Q: The target is a bacterial tyrosine-type recombinase/integrase, with this sequence: MEEVKQLFAAVDNLKHLVLLETAYSAGLRVSELVHLKPHHIESDPSRMLIRVEQGKGKKDRYTILSHKLLEDLRSYWRKYRPENWLFPGQKPENHLSTVSVHKAFTLAKKKPV

The starting minibinder is: MSDAEHLRRLFDRLARLVRRSGRISDDEAMILALLAALIADESGGPDTPEAEEAYRDLEEVVERYAQ

A: Every structure and outcome here is a computed prediction, and none is a laboratory measurement.

Q: What do the binder mutations p.Ala29Arg/p.Tyr55Phe do in the first round?

A: They are predicted to be tolerated, with no real change. Arg29, in helix 2, only grazes the target's Ala108 and Lys110. In helix 3, Phe55 lacks the hydroxyl that bonded to the backbone of target Ser100, but its ring still rests against Lys103, Ala104 and Leu107. That hydrogen bond appears dispensable. The starting design remains the incumbent, the design to beat.

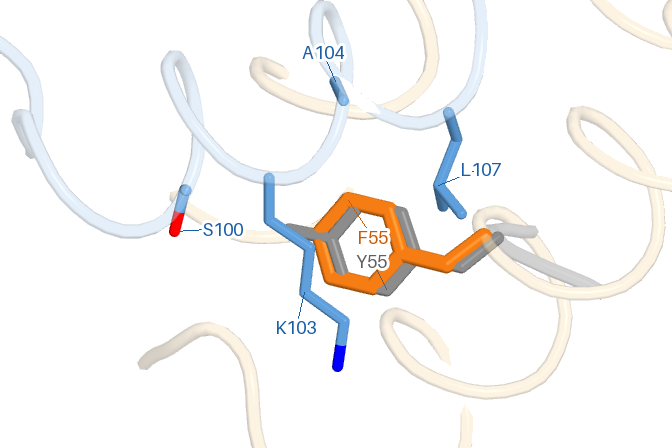
The binder's p.Tyr55Phe is shown with the old side chain gray, the new one orange, and target Ser100, Lys103, Ala104 and Leu107 blue. Each close-up shows one of several predicted models, with close polar atoms joined by dashes; only those that persist from model to model count as bonds in the text.

Q: What about p.Leu17Phe/p.Tyr55Phe?

A: This pair outperforms the start in silico. Phe17, in helix 1, lies against target Glu3 as leucine did, and Phe55 again keeps its packing without the hydrogen bond. The binder's Arg13 gains a salt bridge to Glu3, while its Asp26 loses one to target Lys110. Since Phe55 brought no gain with its previous partner, Phe17 may matter more, but it is not tested alone. Both mutations enter the new incumbent.

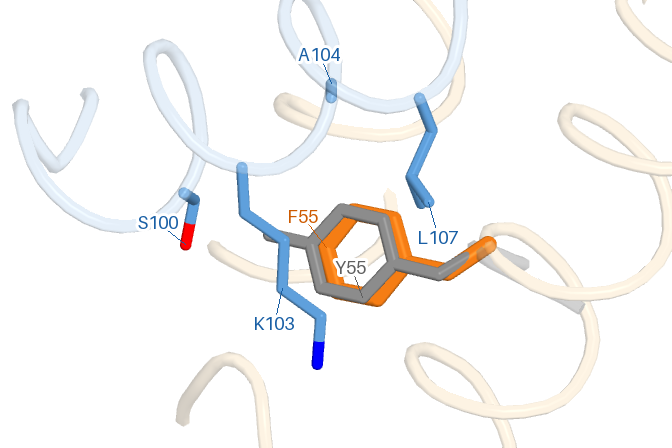
Binder mutation p.Tyr55Phe is shown beside target Ser100, Lys103, Ala104 and Leu107.

Q: How does p.Leu10Tyr/p.Ala66Leu compare with that?

A: It is far less likely to bind, by the model. The binder's Leu10, in helix 1, sat against the target's nonpolar Leu7, Ala10 and Val11. With tyrosine there, the binder shifts its pose and position 10 has no consistent partner. Leu66, near the binder's end, now meets target Gln6, whereas alanine brushed Lys110. Tyrosine may be too bulky for the patch, though either mutation could drive the shift. Neither is kept.

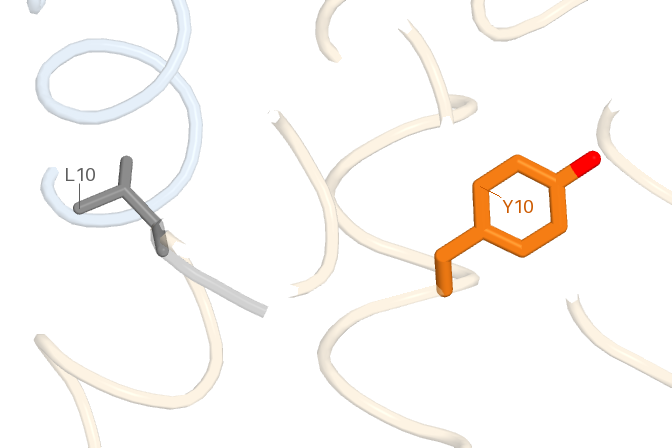
Binder mutation p.Leu10Tyr is shown with the old binder laid onto the new pose and no target residue near enough to draw.

Q: And p.Leu10Ala/p.Leu58Phe?

A: The predicted effect is negative, so the incumbent stays. The binder's Ala10 reaches only target Leu7, giving up Ala10 and Val11 on the target, and binder His6 loses a hydrogen bond. In helix 3, Phe58 keeps target Leu107 and trades Ala104 for Ala108. Thinner nonpolar packing at position 10 is a plausible cause, although Phe58 may contribute.

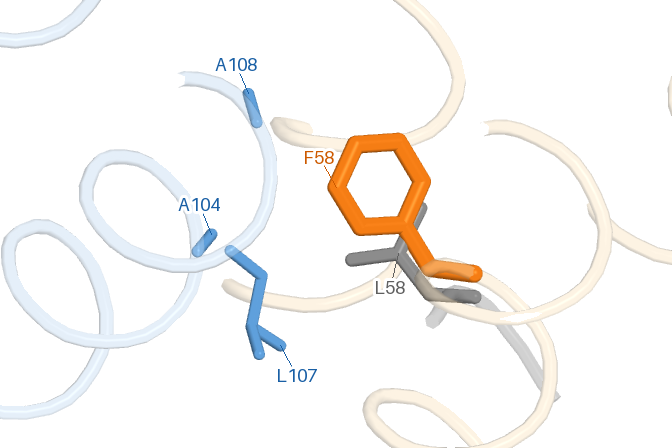
Binder mutation p.Leu58Phe is shown with target Ala104, Leu107 and Ala108.

Q: What happens with p.Ala37Ile?

A: It outperforms the incumbent in silico by a large margin. Alanine at this helix 2 position touched target Ser100 and Val101, while isoleucine reaches Leu96, Thr98 and Val101. The larger branched side chain probably fills nonpolar space that a methyl group left open. One turn along, the binder's Asp41 gains contact with target Gly89 and a hydrogen bond to the backbone of Gln90. Ile37 is carried forward with Phe17 and Phe55.

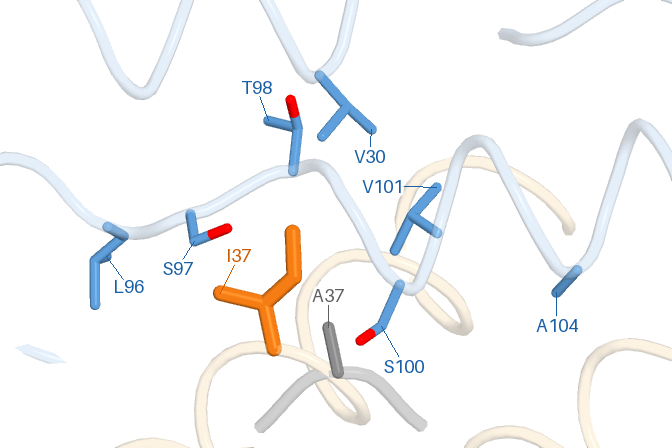
Binder mutation p.Ala37Ile is shown among target residues including Leu96, Thr98, Ser100 and Val101.

Q: The next round brings p.His6Tyr/p.Leu10Met. How does it fare?

A: It is predicted to be severely damaging and is dropped. The binder's His6, in helix 1, made a hydrogen bond to the backbone of target Ala10 and leaned on Asp12. Tyrosine loses the bond and only skims Val11 and Asp12. Met10 keeps target Leu7 and Val11 but loses Ala10. Both mutations loosen the hold on the same stretch, so their shares cannot be separated.

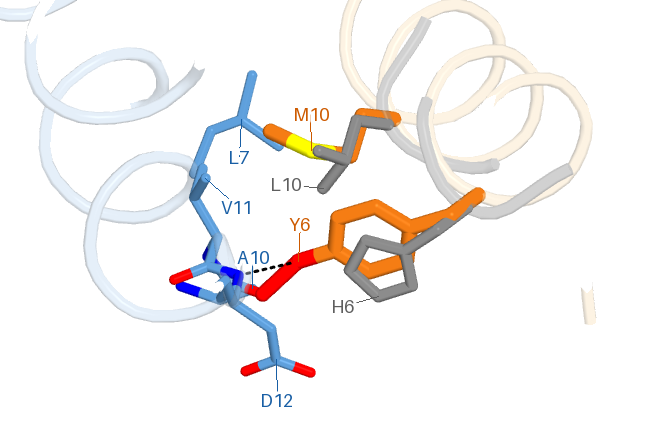
Binder mutations p.His6Tyr/p.Leu10Met are shown with target Leu7, Ala10, Val11 and Asp12.

Q: What comes of p.Glu28Leu/p.Phe55Ser?

A: The predicted effect is neutral, and the incumbent stands. In helix 2, Glu28 hardly reached target Val4, and leucine finds Met1 instead. The binder's Phe55, which has lain against target Ser100 and Val101 since Ile37 arrived, gives way to a serine that bonds to the Ser100 backbone. An aromatic ring seems unnecessary here, unless Leu28 offsets its loss.

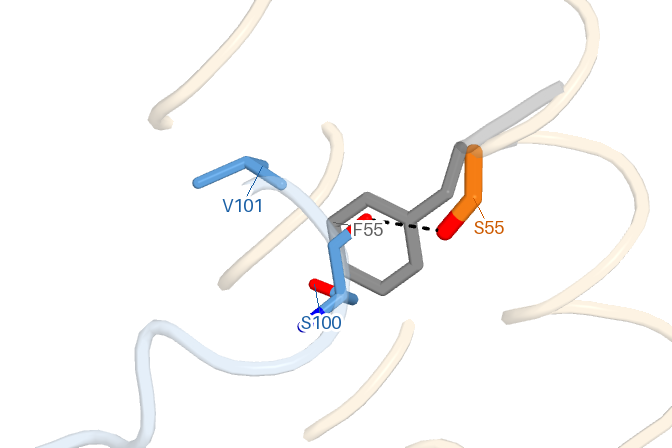
Binder mutation p.Phe55Ser is shown beside target Ser100 and Val101.

Q: What does p.Asp41Glu do?

A: It makes the design less likely to bind, by the model. Asp41, in helix 2, nestles against the target's loop residues Gly89, Gln90 and Leu96, hydrogen bonding to Gln90 through both backbone and side chain. Glutamate keeps Leu96 and a bond to the Gln90 backbone but loses the rest. The charge is unchanged, so the extra methylene probably spoils the geometry. Aspartate stays.

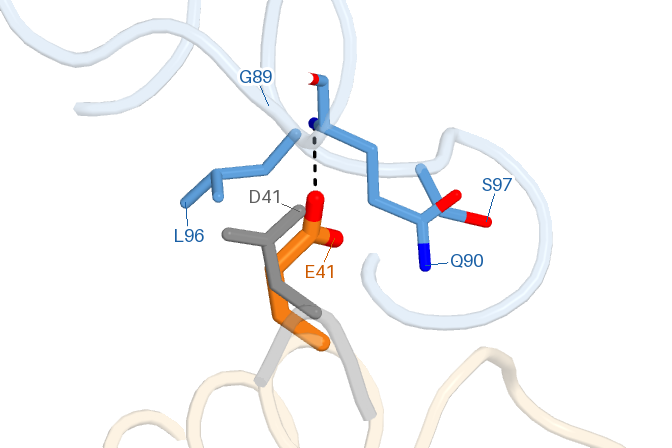
Binder mutation p.Asp41Glu is shown with target Gly89, Gln90, Leu96 and Ser97.

Q: How about p.Ile37Pro/p.Glu59Phe?

A: The pair underperforms drastically in silico and is discarded. The binder's Ile37 touched target Leu96, Thr98 and Val101, and its Glu59, in helix 3, touched Ala104, Leu107 and Ala108. The variant cannot be placed reliably on the target, so there are no new contacts to interpret. Proline lacks a backbone NH and tends to disrupt helices, making it the likelier cause, though Phe59 is not cleared.

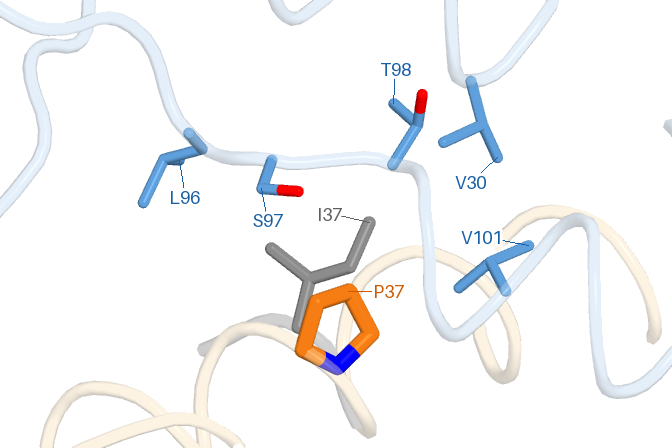
Binder mutation p.Ile37Pro is shown with the variant laid onto the earlier pose, near target Val30, Leu96, Thr98 and Val101.

Q: What is the result for p.His6Trp/p.Glu42Met?

A: The predicted effect is strongly negative. The binder's Trp6 makes only glancing contact with target Ala10, without histidine's backbone hydrogen bond. In helix 2, Met42 still lies against target His16 but cannot reproduce glutamate's hydrogen bond to it. Losing these polar links probably costs more than the nonpolar surface repays, though neither mutation is isolated. The incumbent is unchanged.

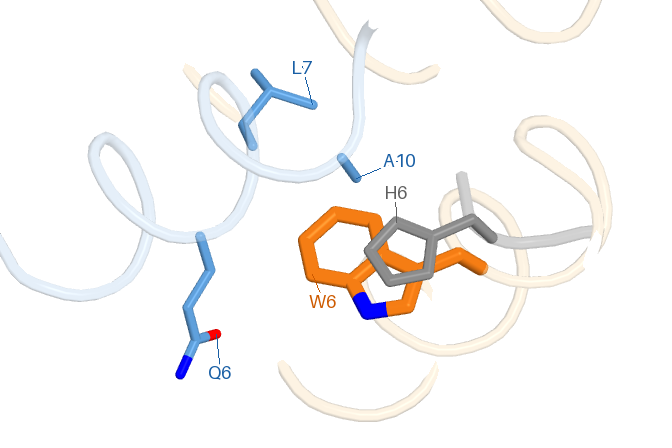
Binder mutation p.His6Trp is shown with the old binder laid onto the new pose, near target Gln6, Leu7 and Ala10.

Q: And p.Glu59Gln?

A: It is predicted to be tolerated, without any gain, so Glu59 stays. Glutamine touches the same target residues, Ala104, Leu107 and Ala108. These are nonpolar and the two side chains have nearly the same shape, which suggests that the charge contributes little.

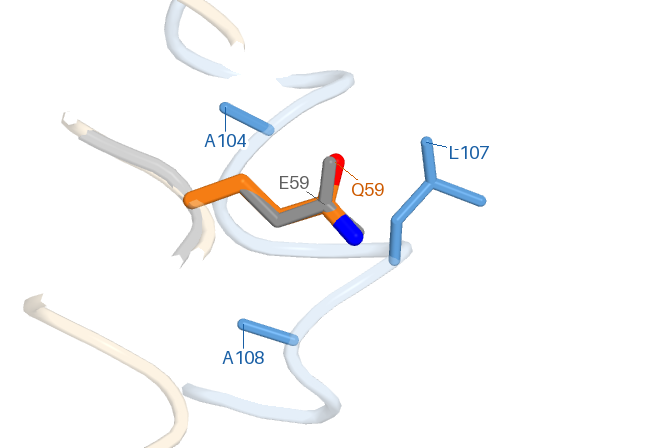
Binder mutation p.Glu59Gln is shown with target Ala104, Leu107 and Ala108.

Q: What follows from p.Ala29Trp/p.Ala33Leu, both in helix 2?

A: The design underperforms in silico and is set aside. The binder's Ala29 touched target Val113, whereas tryptophan only brushes Lys111. Leu33 meets target Val30 in place of Val101, and binder Ile37 loses target Thr98. The added bulk may disturb how the helix sits. Size at position 29 is an incomplete explanation, though, since arginine was tolerated there in the starting design.

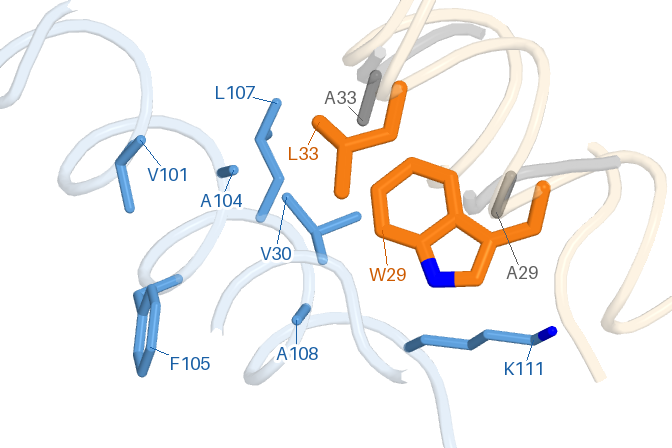
Binder mutations p.Ala29Trp/p.Ala33Leu are shown among target residues including Val30, Val101 and Lys111.

Q: How does p.Phe17Arg/p.Phe55Tyr turn out?

A: It is about as likely to bind as the incumbent, by the model, and does not replace it. The binder's Arg17 lies against target Glu3 as phenylalanine did, with no salt bridge despite the opposite charges. Tyr55 keeps target Ser100 and Val101. With Ile37 present, neither phenylalanine appears essential.

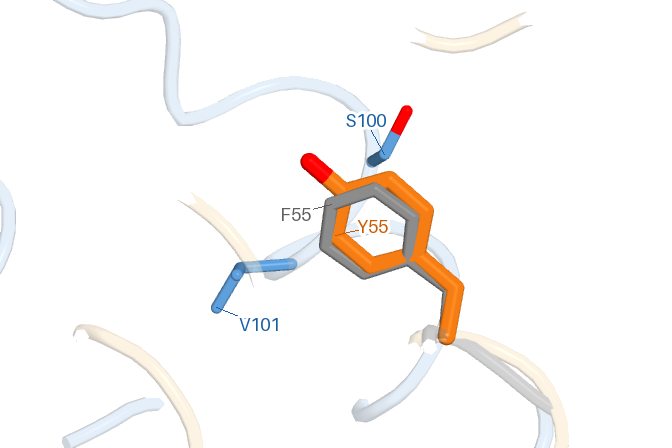
Binder mutation p.Phe55Tyr is shown beside target Ser100 and Val101.

Q: What about p.Leu38Met/p.Ala66Asp?

A: The pair is predicted to be very damaging and is not kept. In helix 2, Met38 retains leucine's contacts with target His16 and Leu19 and adds Leu20. The binder's Ala66 touched target Lys110 and bonded to it through its own backbone, but aspartate makes no lasting contact. That loss may matter, as may methionine's greater flexibility, but the contacts do not readily explain so large a drop.

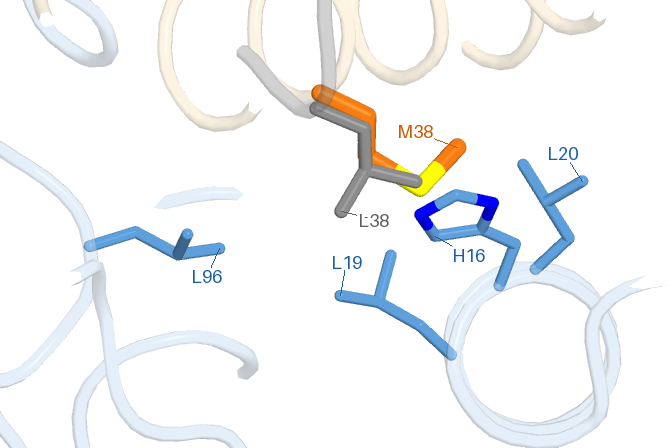
Binder mutation p.Leu38Met is shown with target His16, Leu19, Leu20 and Leu96.

Q: What does p.Leu7Lys do in the binder's helix 1?

A: It leaves the design much less likely to bind, by the model. Leucine rested against target His16, and lysine keeps that contact and even adds a hydrogen bond. However, binder Asp3 loses target His16, Met30 loses Tyr24, and Leu38 loses Leu19. Putting a charge into a partly buried spot probably costs more than the bond returns. Leucine stays.

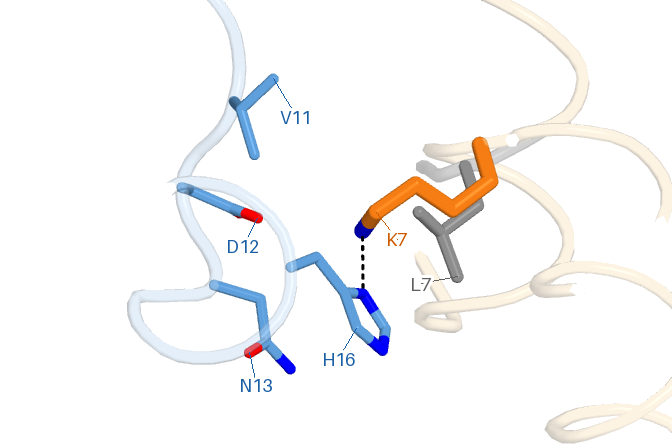
Binder mutation p.Leu7Lys is shown with target Val11, Asp12, Asn13 and His16.

Q: And p.Glu28Ala/p.Glu63Arg?

A: It underperforms heavily in silico, so the incumbent holds. The binder's Ala28 gives up a marginal contact with target Val4, and Arg63, in helix 3, loses glutamate's contact with target Ala108. These small losses hardly account for the result. Removing two negative charges and adding a positive one near the target's lysine-rich end could be unfavorable, but that is conjecture.

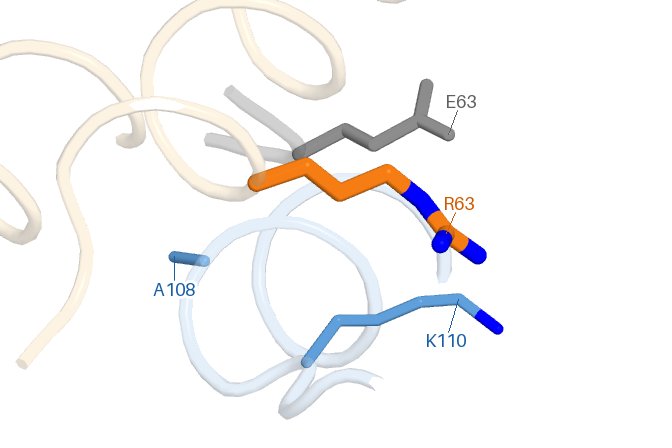
Binder mutation p.Glu63Arg is shown with target Ala108 and Lys110.

Q: Which design is best overall?

A: The one carrying p.Leu17Phe/p.Ala37Ile/p.Tyr55Phe, which far outperforms the start in silico and has a confidently predicted interface. Its sequence is: MSDAEHLRRLFDRLARFVRRSGRISDDEAMILALLAILIADESGGPDTPEAEEAFRDLEEVVERYAQ

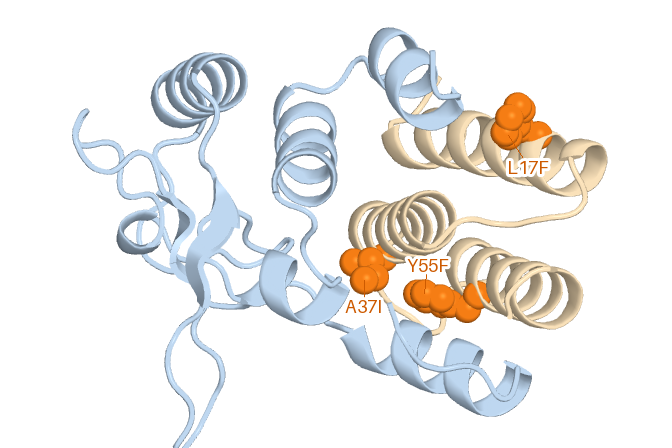
The final complex is shown with the target pale blue, the binder pale orange, and the side chains that differ from the start as orange spheres.

Q: What does this target want from a binder?

A: The predictions favor a nonpolar helix 2 face, with the binder's Met30, Ile31, Leu34 and Leu38 covering the target around Leu19, Leu20 and Tyr24. The clearest gain comes from a branched hydrophobic residue at position 37, reaching target Leu96, Thr98 and Val101. Single mutations also support a short aspartate at 41 for the target's Gln90 loop, and leucine over lysine at 7 beside target His16.

Paired mutations suggest, less firmly, keeping the binder's Leu10 on the target's Leu7, Ala10 and Val11 patch, His6 bonded to the target's Ala10 backbone, and Glu42 bonded to target His16. They also lean toward keeping binder Ala33, Glu63 and Ala66. Binder positions 17 and 55 look permissive, and 59 accepts glutamine. The predictions argue against proline within helix 2, charge in place of nonpolar packing, and longer or bulkier side chains that sacrifice existing hydrogen bonds.